Reshaping a minibinder against a bacterial acyl-CoA thioesterase

A histidine sits between a glycine and a proline on a loop of this bacterial acyl-CoA thioesterase. Beside it, the binding site runs across several strands to a helix bearing arginines and a lysine. Our starting design is a 66-residue minibinder that meets this surface with two helices. All structures and changes in binding described here are computed predictions, not measurements.

Target sequence: MTELMLPNDANTLGNVLGGKVLHLVDIAAALAAHRHCRRQVVTASMDRVDFHHPVKIGQVMTLRASVNFVSRTSMEVGVKVLAENLMTGETRHTASAYATFVALDDLGHPTPVPPLEPVTDDDRRRMEEGQARRELRMAEIRRKKDRQSGSGRTESAR

Starting binder: RRRLDDDDDDDDDYYFLMQARASLRRELKSDDAGDDDERARMERLLARLEDANREYRERRRRRRAR

The two are predicted to dock like this:
Amino acid sequence: MTELMLPNDANTLGNVLGGKVLHLVDIAAALAAHRHCRRQVVTASMDRVDFHHPVKIGQVMTLRASVNFVSRTSMEVGVKVLAENLMTGETRHTASAYATFVALDDLGHPTPVPPLEPVTDDDRRRMEEGQARRELRMAEIRRKKDRQSGSGRTESAR
Amino acid sequence: RRRLDDDDDDDDDYYFLMQARASLRRELKSDDAGDDDERARMERLLARLEDANREYRERRRRRRAR
Repeated sequence: MTELMLPNDANTLGNVLGGKVLHLVDIAAALAAHRHCRRQVVTASMDRVDFHHPVKIGQVMTLRASVNFVSRTSMEVGVKVLAENLMTGETRHTASAYATFVALDDLGHPTPVPPLEPVTDDDRRRMEEGQARRELRMAEIRRKKDRQSGSGRTESAR
Repeated sequence: RRRLDDDDDDDDDYYFLMQARASLRRELKSDDAGDDDERARMERLLARLEDANREYRERRRRRRAR
């Protein structure tokens, strides 16, 4: 996914707004998730994005998204954000982001996603890192559920 | 696998669905929700997620009442 950064995308210092970058990240990630599962997807969460460098007006932003890890009905997508100076050809890795998507059936229920088959060592590394991130998120979720169940309290889902 | 393991997987799936529902609600409150057509699509999606969540909550409540 490739986009030219325009004046309306930036503040008065010529720096592209973080909200613009996050919007493009979500689009690129959702497309990658959709292509993997051929189902409608919805964003469940996005990890905080760390910006290494500002993106400037007139630079070309390239977003490279890939599904790093899949679970039963969800996917983690990693997005690498590159900014190219068209005058010099210099390209910088300006941000990385990770987003979680849920695959949906026609009624809006979670539905199983196809497995990933890693081919390269980079694929295996991304899968291992994504699995670790998911396990941390799921451990926190299960700890909360165990407390609620063990206390006998009713917990409402929201 | 046992039925209890399937219930834990089901609860995890719908936990992520609830996160997605909350995220979509926040987006619809924003002025950045896009044009009228995109807003309408998001509202229809949100309605489907709310229906799916209601069905899950009813199923979970019956399961826990036993």

Each variant is compared with the parent, the best design up to that point. Mutations always refer to the binder.

1. What happens when D13E, F16H and R48K arrive together? The calculation has no real preference between this variant and the parent, which stays. On the first helix, Glu13 keeps the aspartate's salt bridge to target Arg72 and hydrogen bond to Thr73. His16 still touches target Thr100, but exchanges Ala44, Arg134 and Met138 for Ser74 and Arg137. On the second helix, Lys48 gives up a hydrogen bond to target Gln40 and lies against Leu107 and Gly108. The binder shifts and forms new salt bridges, so gains may be offsetting losses.

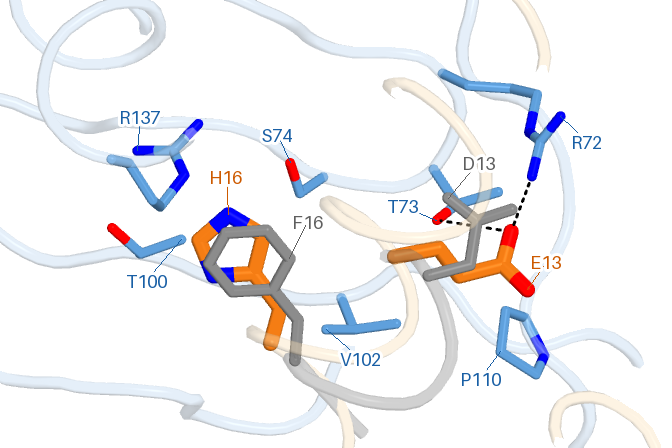
F16H and D13E with target Arg72, Thr73, Ser74, Thr100 and Arg137, showing old side chains in gray, new ones in orange and target residues in blue. Throughout, dashed lines are the polar contacts of just the one model drawn; the text counts only contacts that most of the models share.

2. What does L4Y do in the binder's opening loop? It is neither favored nor disfavored, and is not kept. Neither leucine nor tyrosine makes lasting contact with the target from here.

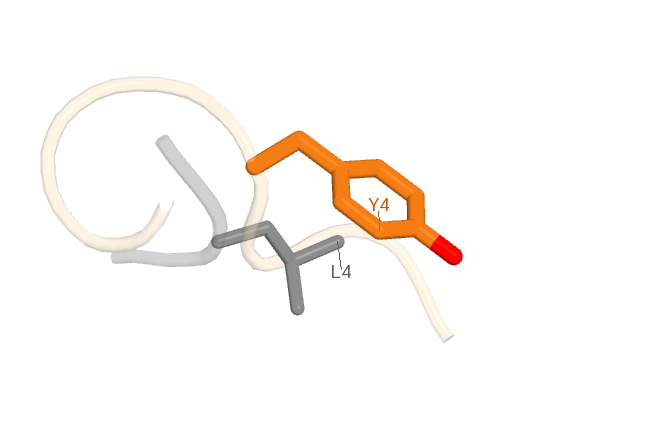
L4Y, with no target residue near enough to draw.

3. How does S23R fare on the first helix? The calculation favors it, and it becomes the parent. Ser23 only grazes target Thr43 and Ala44, whereas Arg23 rests against Thr43. Its longer side chain probably spans a gap that serine leaves open. Binder Arg48 also gains a hydrogen bond to the backbone of target Asp105.

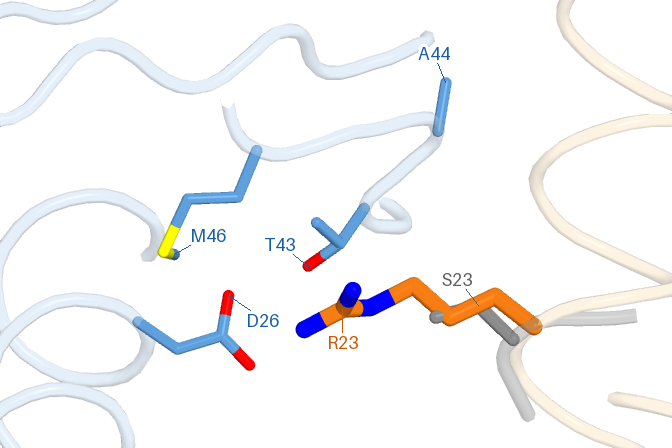
S23R with target Asp26, Thr43, Ala44 and Met46.

4. What about pairing D13Y with E55N? This variant is strongly disfavored. In the parent, Asp13 pairs with target Arg72 and hydrogen-bonds to Thr73, while Glu55 hydrogen-bonds to target His109. The variant cannot be placed reliably on the target, so its contacts are unknown. Removing an acidic partner for Arg72 is a plausible cost, but either mutation could be responsible.

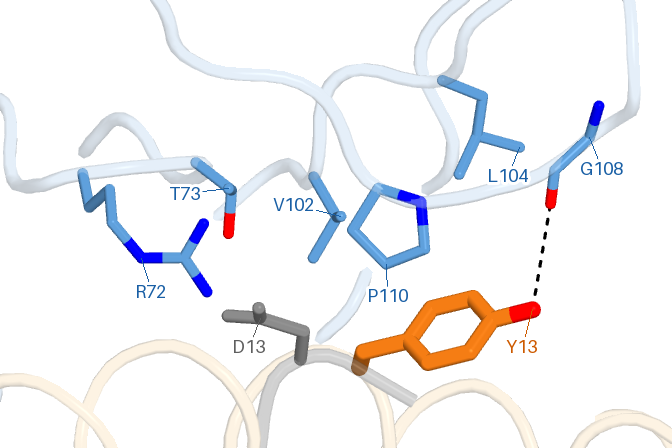
D13Y with target Arg72, Thr73 and Pro110.

5. How does the interface take Y15F, L45Q and L49F? The calculation comes down heavily against them. Phe15 keeps the tyrosine's contact with target Ile141 and adds Met138. On the second helix, Gln45 trades nonpolar contact with target Val42 for a hydrogen bond to Gln40, and Phe49 leaves target Leu104 for Val42. Binder Ala20 and Ala52 lose contact with target Ala44 and Gly108, respectively. Disturbed packing may explain the result, though no mutation can be singled out.

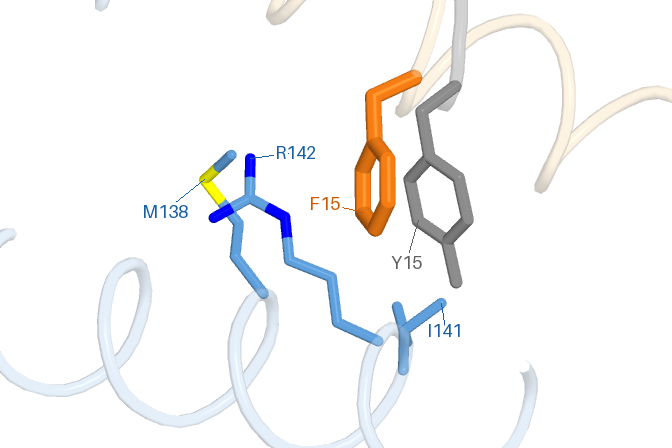
Y15F with target Met138, Ile141 and Arg142.

6. What comes of D12M, Y15F and R48W? The combination is strongly disfavored, and no dependable binding arrangement emerges. Methionine cannot reproduce Asp12's salt bridge to target Arg142. Tryptophan puts a bulky ring where Arg48 hydrogen-bonds to target Gln40 and the backbone of Asp105 and Asp106, and position 15 loses its hydroxyl beside target Ile141. Any of these could contribute.

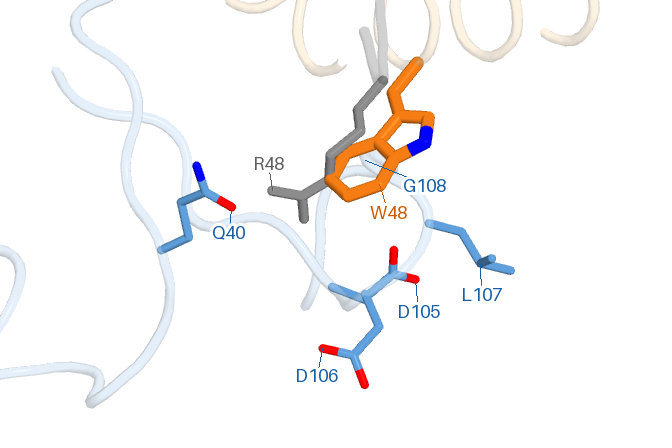
R48W with target Gln40, Asp105, Asp106, Leu107 and Gly108.

7. What is the effect of A52S on the second helix? It is disfavored by the calculation. Ala52 nestles against target Gly108 and His109. Serine stays against His109 and adds a hydrogen bond to the Gly108 backbone, but binder Tyr14 loses its bond to His109, and Arg48 loses its bonds to the target backbone. Even a hydroxyl's worth of extra bulk may unsettle the fit along this loop.

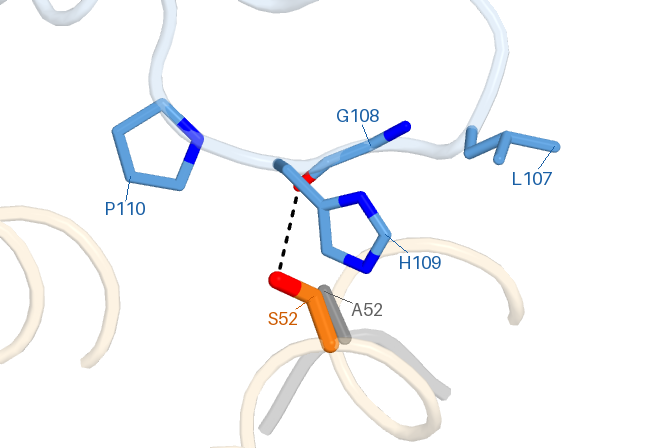
A52S with target Leu107, Gly108, His109 and Pro110.

8. Where do Y15F, A20R and R23E lead? They are disfavored by a wide margin, with no trustworthy placement to inspect. The parent's Ala20 lies against target Val42 and Ala44, where a long, charged arginine may not fit. Glu23 reverses the charge of the residue touching target Thr43. Y15F, beside target Ile141, has now appeared in three strongly disfavored variants, but never alone, so its own effect is unknown.

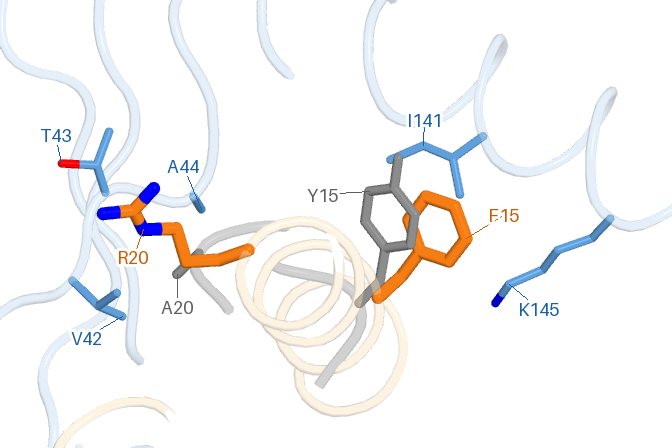
Y15F and A20R with target Val42, Thr43, Ala44, Ile141 and Lys145.

9. What if the second helix takes L45R, R48D and R64S? The calculation strongly favors the parent. Arg45 leaves the leucine's contact with target Val42, hydrogen-bonding to Gln40 and touching Leu104. Asp48 touches target Leu107 but loses the arginine's hydrogen bonds, and its negative charge may sit poorly near target Asp105 and Asp106. Position 64 stays clear of the target either way. Binder Tyr14 also loses its bond to His109.

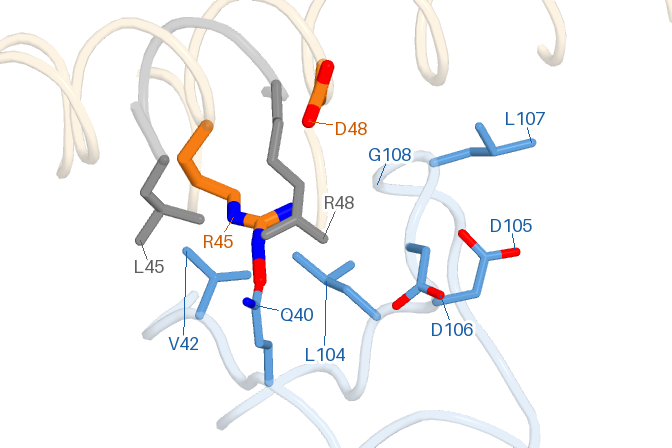
L45R and R48D with target Gln40, Val42, Leu104, Asp105, Asp106 and Leu107.

10. How does L4Y behave in the parent carrying Arg23? The calculation is indifferent, and the parent stays. As before, neither side chain settles against the target.

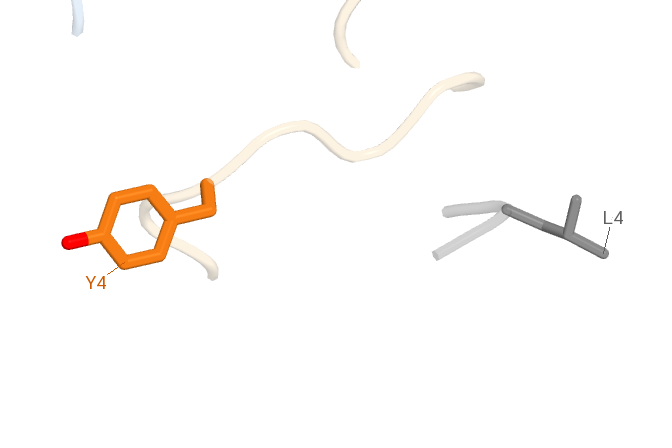
L4Y, with the old binder overlaid on the new pose and no target residue within drawing range.

11. What do D10Q, D13I and L45I do together? This set is heavily disfavored. Ile13 retains contact with target Pro110 but cannot make the aspartate's salt bridge to Arg72 or its hydrogen bond to Thr73. Gln10 loses a faint contact with the same arginine, and Ile45 moves from target Val42 to Gln40. The binder shifts, drawing its Gln19 and Ala20 away from target Ala44. Removing acids near Arg72 is a likely cost, consistent with the Glu13 and Tyr13 variants, though none isolates position 13.

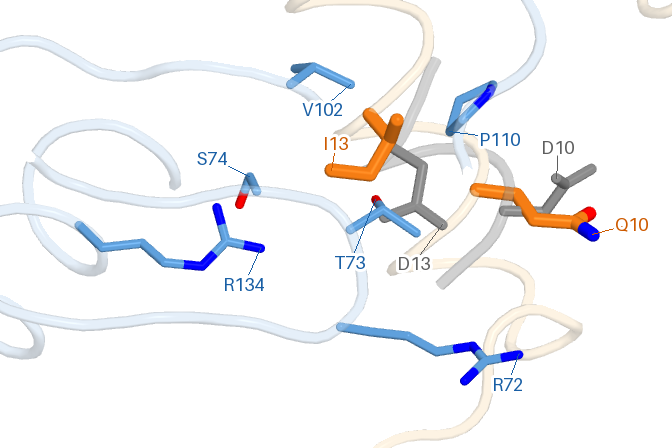
D13I and D10Q with target Arg72, Thr73, Pro110 and Arg134.

12. How do the neighboring mutations Y15E and F16L fare? The pair is favored by the calculation, and both pass into the new parent. Glu15 keeps the tyrosine's contact with target Ile141 and adds a salt bridge to Lys145. Leu16 lets go of target Arg134 but still fits against Ala44, Thr100 and Met138. Binder Asp10 also gains a salt bridge to Arg72. Better charge matching with preserved nonpolar packing is a reasonable explanation, but the credit cannot be divided.

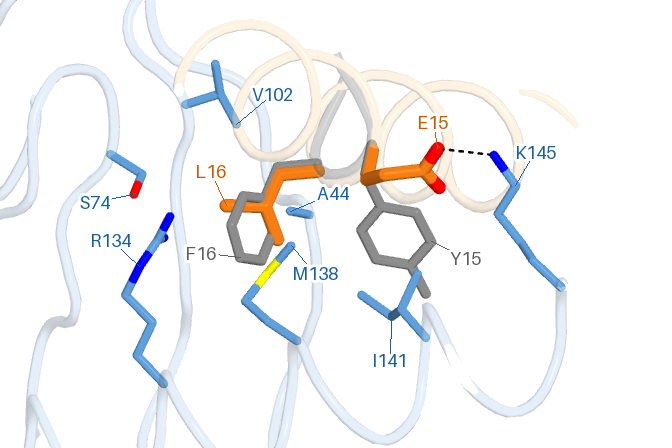
F16L and Y15E with target Ala44, Arg134, Met138, Ile141 and Lys145.

13. What follows from R1S, R2N and R21I? The calculation favors this variant, so all three are carried forward. Positions 1 and 2 lie in the opening loop and 21 on the first helix, and none holds on to the target before or after. Elsewhere, binder Arg48 gains contact with target Gly108, and Leu49 with Val42. Shedding positive charge might help near a basic surface, but direct contacts do not explain the gain.

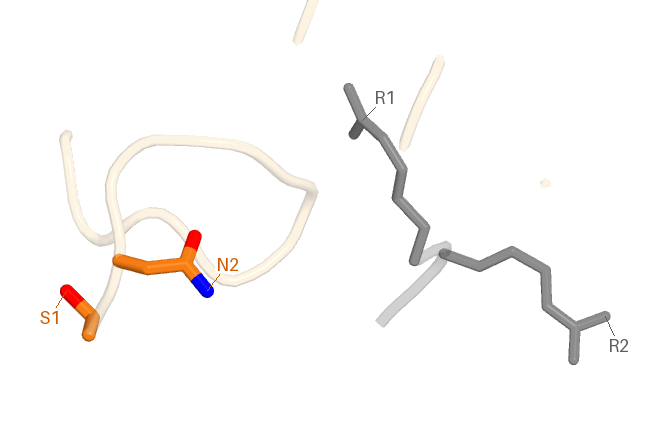
R2N and R1S, with the old binder overlaid on the new pose and no target residue close enough to show.

14. What about L16D with L45F and R61L? The variant is disfavored. Asp16 forms salt bridges to target Arg134 and Arg137 and a hydrogen bond to Ser74, but gives up the leucine's packing on Thr100 and Met138. Binder Asp13 loses its salt bridge to Arg72 and finds other hydrogen bonds. Phe45 lies against target Gln40, Val42 and Leu104, more contact than leucine made, while position 61 remains off the interface. The new charge pairs may not repay the displaced interactions, although Asp16 is not tested alone.

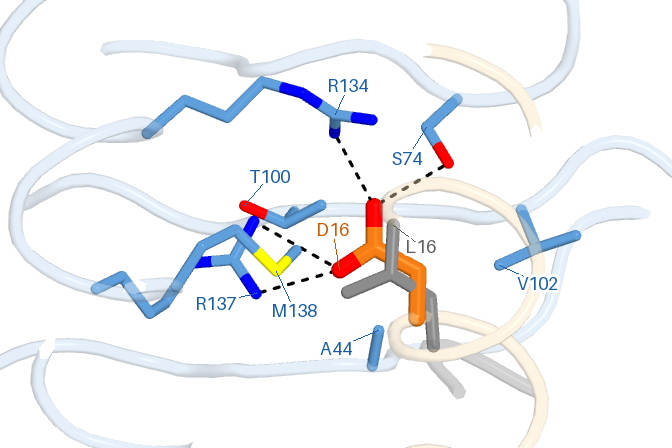
L16D with target Ala44, Ser74, Thr100, Arg134, Arg137 and Met138.

15. How does R48M fare alongside L4Y? The calculation finds little to choose between variant and parent, and neither mutation is kept. Tyr4 still has no lasting target contact. Met48 loses the hydrogen bond to target Gln40 but, like arginine, lies along Leu107 and Gly108. Together with the Lys48, Trp48 and Asp48 variants, this suggests that a long, flexible side chain matters more here than that bond.

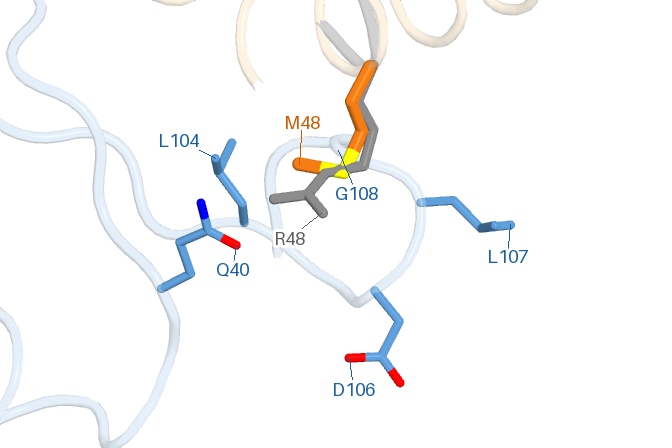
R48M with target Gln40, Leu104, Asp106, Leu107 and Gly108.

16. What does A52L do on its own? It is strongly disfavored by the calculation. Leucine touches target Gly108 and His109 just as alanine does, but binder Leu17 loses target Pro110, and Arg48 loses Leu107 and Gly108. The larger side chain probably props the binder away from the loop, which fits the milder penalty for serine.

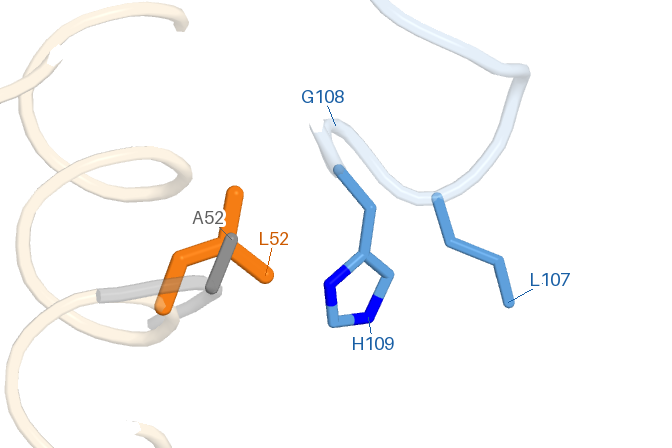
A52L with target Leu107, Gly108 and His109.

17. What happens with R23Q, A52F and R57K? The calculation disfavors them sharply. Gln23 only brushes target Thr43, where arginine sat against it, and position 57 has no stable contact with either side chain. Phe52 keeps target His109 but trades Gly108 for Pro110. Binder Tyr14 loses its bond to His109, and Asp13 its packing on Thr73 and Pro110. Given the single mutations at position 52, crowding there is a likely contributor.

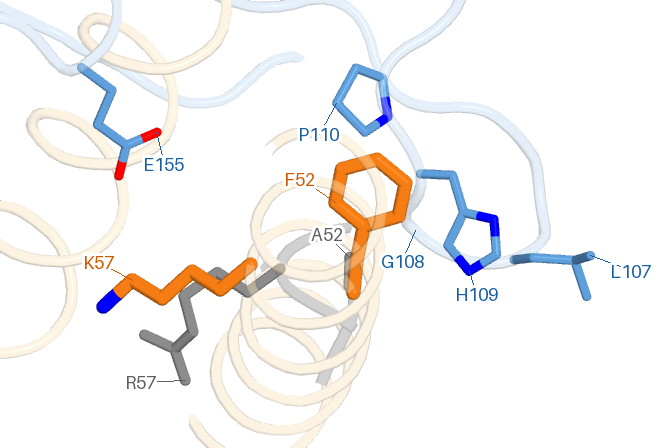
A52F and R57K with target Leu107, Gly108, His109 and Pro110.

The best design is the one from variant 13, carrying R1S, R2N, Y15E, F16L, R21I and S23R. The calculation favors it strongly over the start, and its interface is predicted with confidence.

Final binder: SNRLDDDDDDDDDYELLMQAIARLRRELKSDDAGDDDERARMERLLARLEDANREYRERRRRRRAR

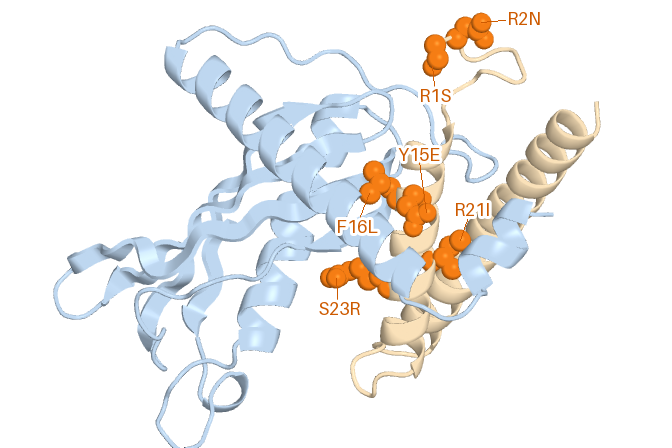
The final complex, with the target in pale blue, the binder in pale orange and side chains that differ from the start as orange spheres.

For this target, the predictions favor a first helix with acids facing the basic residues: binder Asp10 and Asp13 at Arg72, Asp12 at Arg142, and Glu15 at Lys145. Among these acids they favor nonpolar packing, with Leu16 against target Ala44, Thr100 and Met138, Leu17 on Pro110, and a small Ala20 on Val42. The long Arg23 reaches target Thr43 and is the only gain traced to a single mutation.

At the target's histidine loop, the favored design sets Ala52 against Gly108 and His109, with Tyr14 and Glu55 hydrogen-bonding to the histidine. A long, flexible residue at 48 follows target Leu107 and Gly108, while Leu49 covers Val42 and Leu104.

The clearest thing to avoid is anything larger than alanine at 52. The predictions also disfavor variants that remove the acid at 13, put one at 16 or 48, or replace Leu45, though these all carry other mutations. A new hydrogen bond or salt bridge is not enough for a better predicted binder when the surrounding fit suffers.